User: What is the target?

Expert: It is the chemoreceptor glutamine deamidase CheD from Rheinheimera, possibly just one domain of it. Every structure and binding effect discussed here is computed, not measured.

User: Here are the target and a 74-residue minibinder.

Target: MLGSCVSITLWHPHRLLGGMCHYLLPARHEGKTQALDGRYGEEAMVLLERAMRTAGTPPREYQAKIFGGGRMFSGRQGNKNVLDIGTRNVEAARRLLHQHGLTAVGEHLAGIGHRSIVFDIASGDVWVRHMSGQVQQRRVA

Starting binder: MDRELDEVMERLRRMGRPLHRVDPDDPGQVAFGAREARRHGRVDPDELARLVRRLRRLLRADPEWVLDSEAERR

The two are predicted to dock like this:
């Protein structure tokens, strides 16, 4: 799988609350009235903003971190499209955080490969594994 | 090691600790919580603490996992 997806983690250091999303694309143009879908960054952020509101916590009290947006050398399907997707997702993350009153305090972005994370909401710890497998790869020849 | 990590995380989640793992082939997840811990009944705080320490040791033992506060330099 491509590493172009972006994860956003939100952590409230005083309330020990938090949330996360992992979206594939910034937005969609169809289905404005259908249920919100976390595969789209705009919709994932609406879901998270609702949760912060329900918890009685303003967005500015959360620490946000952004992960992902990498590229793969698919080598195949239009290299430019792959590059665009990861970059677009990162730009969307920054825009969405700003629009929702959130401040990014950390980033682990771009580069080659894909990332996994472990987020412990109670402590705020985020562990990142960047699979440099350059999936790439390899010159396995 | 990944199997043990997953098992420890699952045990912690069943005790109510809000842990989440995200892998690149699983888009669409949205989660929010930490208040969920109350719904898991009585929790032994000493056992919870021991499992949290074990989780941290497993992650630190694998050099591919890096705590974000210690993440790469730019």

Where does the binder sit?

Expert: Its two strands pair with target strands around G18 to H22 and I117 to F119. Its second helix and the following loop cover the target's W127 to R129.

User: The first trial swaps V22L and L59H. Binder V22 touches target M20 and H22 and pairs with I117's backbone; L59 rests on target W127. Help, hindrance or neither?

Expert: A large predicted hindrance. Binder L22 reaches target L2 but loses the backbone pairing, while H59 hydrogen-bonds to W127. Leucine may suit this strand less than valine, though either swap could be responsible.

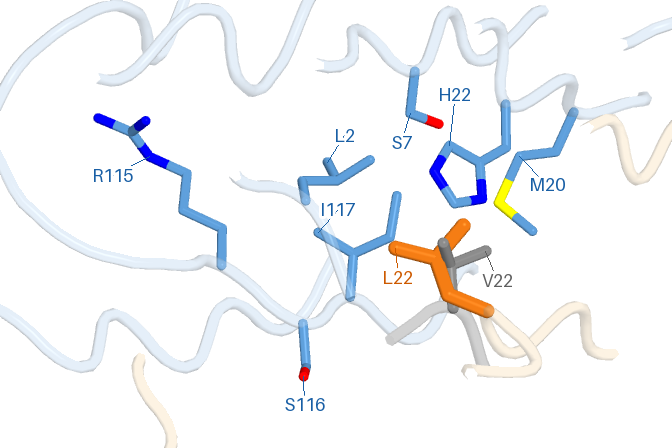
V22L near target M20, H22 and I117, with the old side chain gray, the new one orange and target residues blue. Here and below, any dashes link polar atoms that lie close in one sampled model; the text counts only contacts that most of the models share.

User: Next are D26E and V66I. Binder D26 grazes target H22, and V66 pairs with V128's backbone. Is this a gain-of-binding variant?

Expert: No, predicted binding is neutral, so the start remains the running best. Both contacts persist, as expected for conservative swaps whose side chains contribute little.

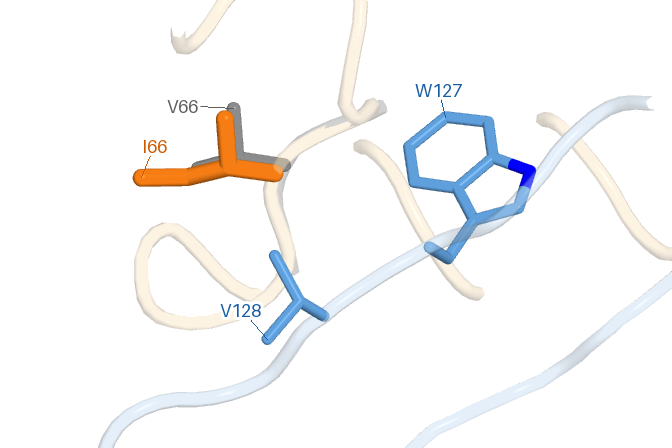
V66I beside target W127 and V128.

User: Now V22W with W65I. Binder V22 sits by target M20 and H22; W65 spans target S116 to V118 and W127 to R129. How does this compare with the running best?

Expert: It is predicted to bind far worse. Binder W22 loses target M20, and I65 keeps only W127 and R129. Isoleucine is probably too small to bridge both strands.

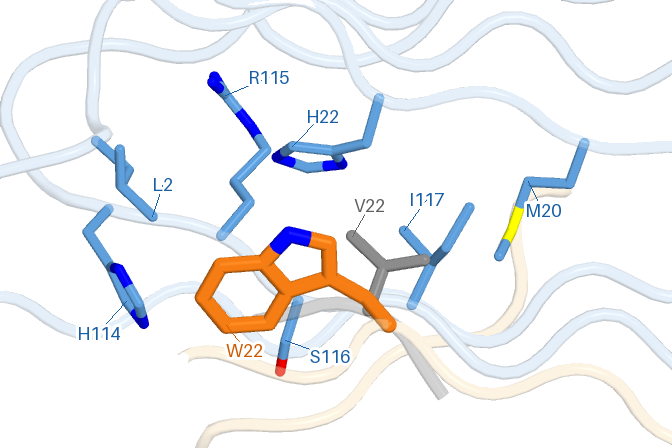
V22W near target M20, H22 and I117.

User: Take R21H, E64R and L67F. Binder R21 touches target V118 near R129, E64 touches R129, and L67 meets D125 and W127. Does this bind less well?

Expert: Yes, less well in the prediction. Binder H21 only brushes the target, and F67 keeps leucine's partners. R64 puts a positive charge beside target R129, a plausible cost, and binder D2 loses its salt bridge there.

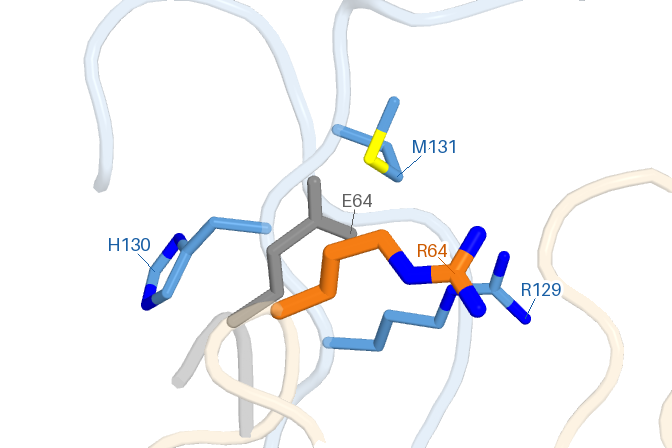
E64R beside target R129, H130 and M131.

User: What about G33A and R35V? Binder G33 pairs with target G18's backbone, and R35 has no lasting contact. Does the association weaken or strengthen?

Expert: It is predicted to strengthen, making this the running best. A33 keeps the pairing, while V35 adds a backbone bond to target L16 and touches L16, I121 and A122. Valine likely extends the strand over this nonpolar patch.

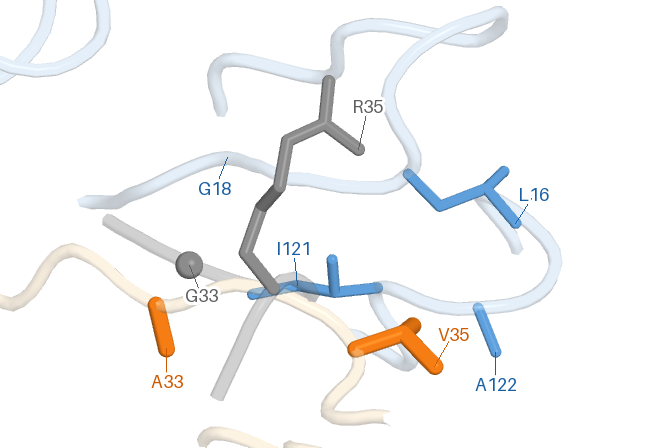
R35V and G33A near target L16, G18, I121 and A122, with the old binder laid onto the new pose.

User: Then L19V, A31I and D68E. Binder L19 touches target D120, A31 pairs with M20's backbone, and D68 salt-bridges K65. Would you expect help?

Expert: Yes, it should help, and all three swaps join the running best. V19 and E68 retain those contacts, and I31 adds side-chain contact with target M20. Strand-favoring, beta-branched residues may explain it, but no swap is isolated.

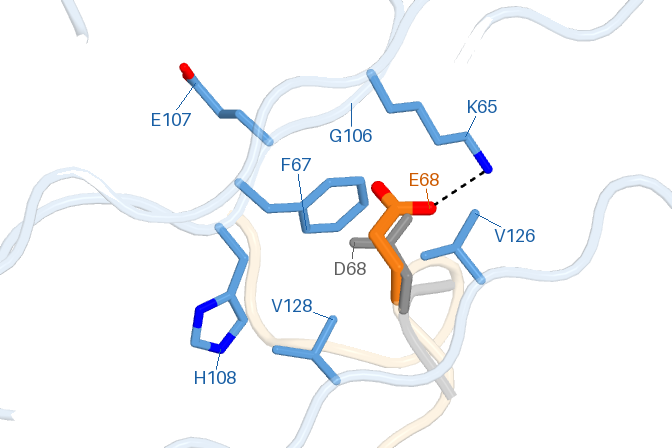
D68E near target K65, F67 and V126.

User: Your verdict on L59Y with W65H? Binder L59 lies against target V118 and W127, and W65 bridges both strands there.

Expert: A large hindrance, by prediction. Y59 spreads to target V128 and R129, but H65 contacts only R129, and binder V66 loses its backbone pairing. Tyrosine apparently cannot make up for the missing tryptophan.

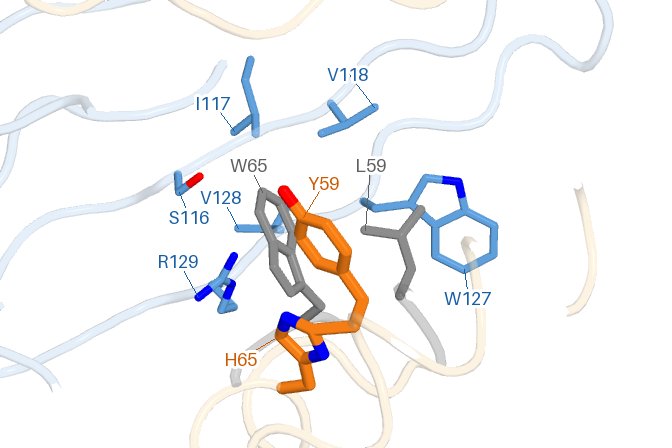
W65H and L59Y near target V118, W127 and R129.

User: Binder P27 touches target L24, and L67 touches D125 and W127. Should P27E with L67Y count as a gain?

Expert: No, computed binding is about level, so neither is kept. E27 still touches L24, and Y67 adds a hydrogen bond to D125. That bond may gain little over bonding to water.

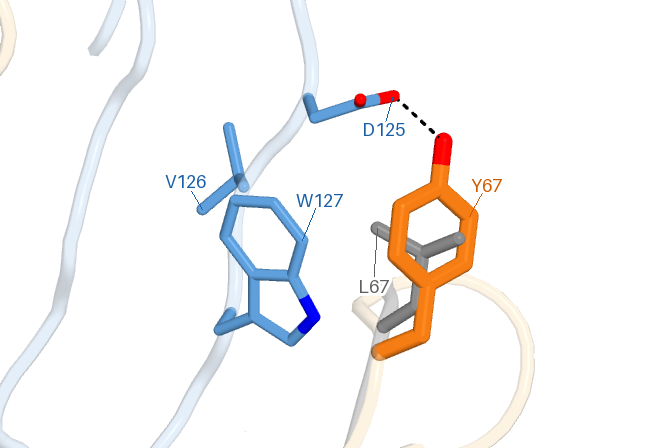
L67Y beside target D125, V126 and W127.

User: Consider H20L, V35R and L67P. Binder H20 touches target M20 and pairs with F119, V35 meets L16 and A122, and L67 meets D125 and W127. How does binding compare?

Expert: It is modelled as worse. L20 gains side-chain contact with target F119 and I121, and R35 keeps valine's contacts, so the backbone bond there doesn't require valine. P67 loses D125, and binder V22 unpairs from I117. Proline may distort the backbone, but the cause is uncertain.

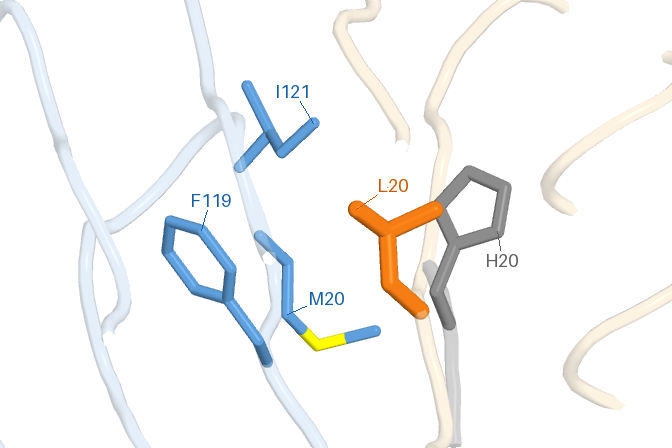
H20L near target M20, F119 and I121.

User: Next, W65Q and E68Y. Binder W65 covers the surface around target V118 and W127; E68 bonds to K65 and V126's backbone. Does this bind less well than the running best?

Expert: Yes, it is expected to. Q65 touches only target R129, while Y68 shifts to H108 and V128. Losing both nonpolar cover and a salt bridge probably accounts for it.

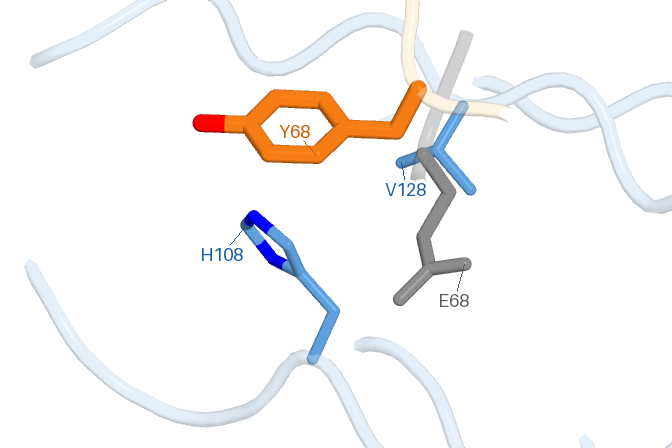
E68Y near target H108 and V128, with the old binder laid onto the new pose.

User: Now A34I, R60H and V66T. Binder A34 touches target L17, R60 touches W127, and V66 pairs with V128. Weaker or stronger?

Expert: Much weaker, as predicted. The binder cannot be placed reliably, so contacts offer no explanation.

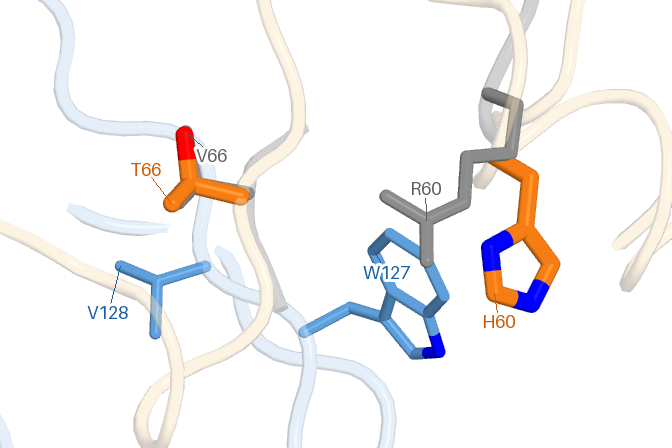
V66T and R60H near target W127 and V128.

User: Would V22H, G28I and W65L help engagement? Binder V22 pairs with target I117, G28 pairs with target H22, and W65 spans two strands.

Expert: No, they should hinder it greatly. The new histidine turns toward target M1, and I28 toward G38 and R39, both losing their pairing. L65 loses target S116 to V118. Together they seem to loosen the shared sheet.

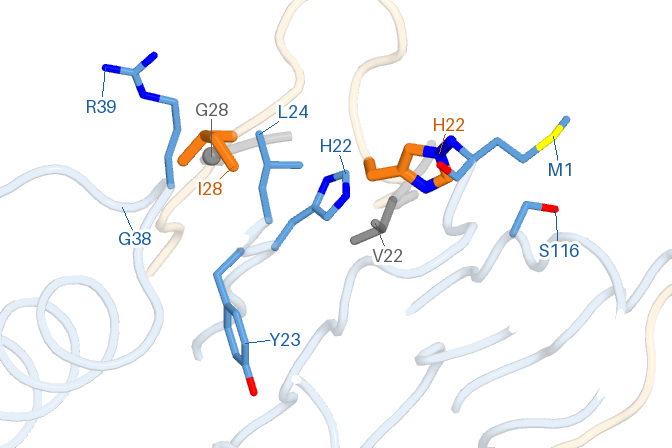
V22H and G28I near target M1, H22, G38 and R39.

User: Binder V19 touches target D120, and A33 pairs with G18. Are V19R and A33H a help, a hindrance or neither?

Expert: A large predicted hindrance. H33 stays paired and reaches target I121, but R19 finds no stable partner, despite its charge being opposite to D120's. Binder R17 loses its salt bridge to D120 and P18 its bond to I121, suggesting the added bulk displaces that loop.

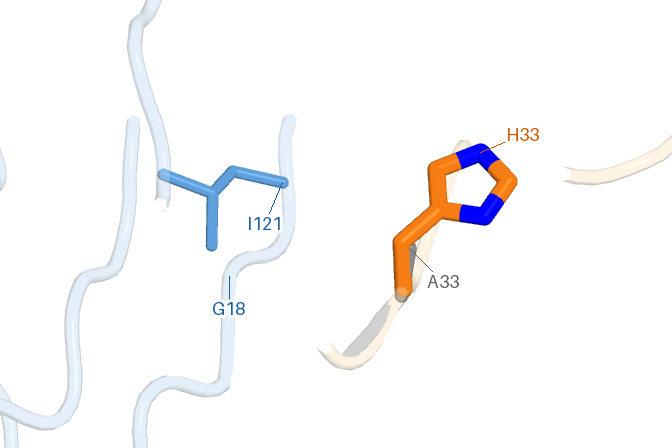
A33H beside target G18 and I121.

User: Take V22I and P27I. Binder V22 touches target M20, H22 and I117; P27 touches L24. Does this gain binding?

Expert: Yes, a predicted gain, and it becomes the running best. I22 stays paired with I117, probably helped by sharing valine's beta branch. I27 reaches target C5 and R39 as well as L24. That broader coverage may contribute, though the swaps come together.

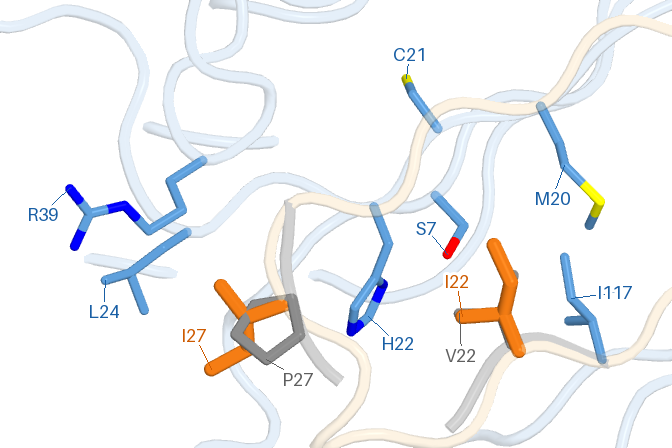
V22I and P27I near target M20, H22, L24, R39 and I117.

User: Binder P18 touches and pairs with target I121, while E64 salt-bridges R129 and touches M131. How does binding compare after P18K and E64Y?

Expert: It is computed to be far worse, with no trustworthy placement. Removing proline's rigidity or the acid beside R129 could matter, but there are no contacts to tell us.

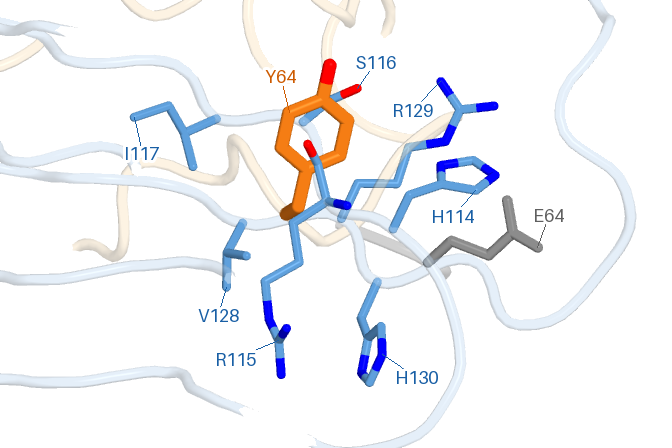
E64Y near target V128, R129 and H130, with the variant laid onto the earlier design's pose.

User: And V19Y with I22H? Binder V19 touches target D120, and I22 pairs with I117. Does this bind less well?

Expert: Yes, far less well in the model. Neither new residue holds a contact, and binder R17 and P18 again lose their grip. This strand seems to prefer beta-branched aliphatic residues to rings at these positions.

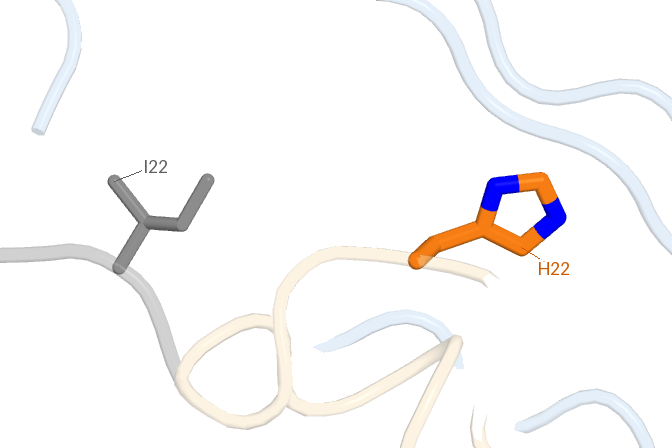
I22H with the old binder laid onto the new pose and no target residue close enough to draw.

User: Binder A34 touches target L17, and R56 salt-bridges D125. Do A34G and R56N weaken or strengthen the association?

Expert: Neither, in the prediction, so the running best stands. G34 only skims target L16 and L17, and N56 skims W127. The old contacts therefore look dispensable.

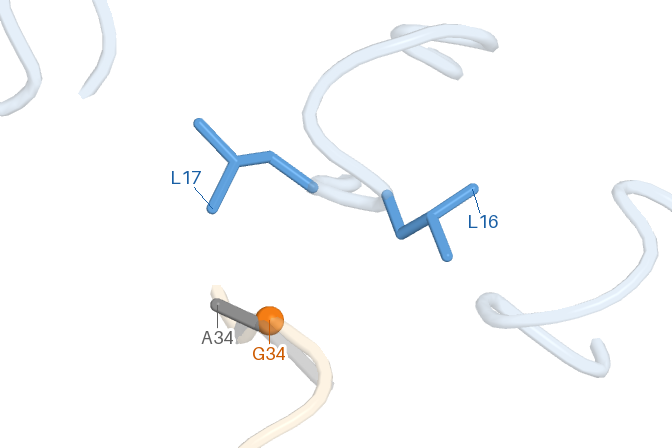
A34G beside target L16 and L17.

User: Which design is best overall?

Expert: The one carrying L19V, V22I, P27I, A31I, G33A, R35V and D68E. It is predicted to bind far better than the start, with a confidently modelled interface.

Final binder: MDRELDEVMERLRRMGRPVHRIDPDDIGQVIFAAVEARRHGRVDPDELARLVRRLRRLLRADPEWVLESEAERR

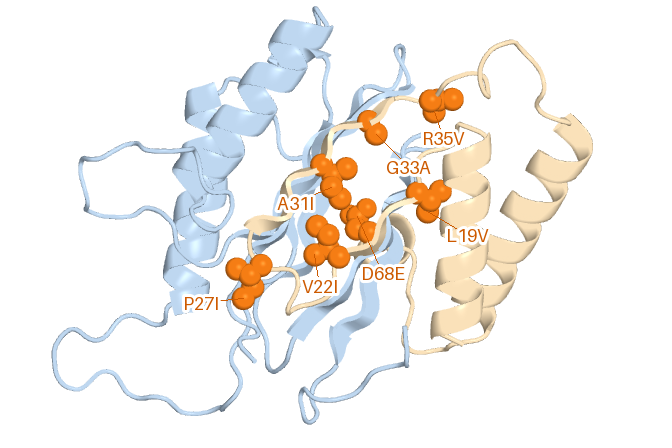
The whole final complex, with the target pale blue, the binder pale orange and side chains that differ from the start as orange spheres.

User: What does this target want from a binder?

Expert: The predictions favor backbone pairing along target L16 to H22, I117 to I121, and V126 to V128. They favor beta-branched nonpolar residues at binder positions 19, 22, 27, 31 and 35, and small ones at 33 and 34. Binder W65 appears central, bridging target V118 and W127 alongside L59; every variant replacing it fares worse. Acids at binder 64 and 68 complement target R129 and K65, while binder R17 meets D120.

The predictions argue against rings at binder 19 or 22, arginine at 19 or 64, bulk at 28 or 33, proline at 67 and anything smaller at 65. Because every trial combines swaps, these single-position preferences remain inferences.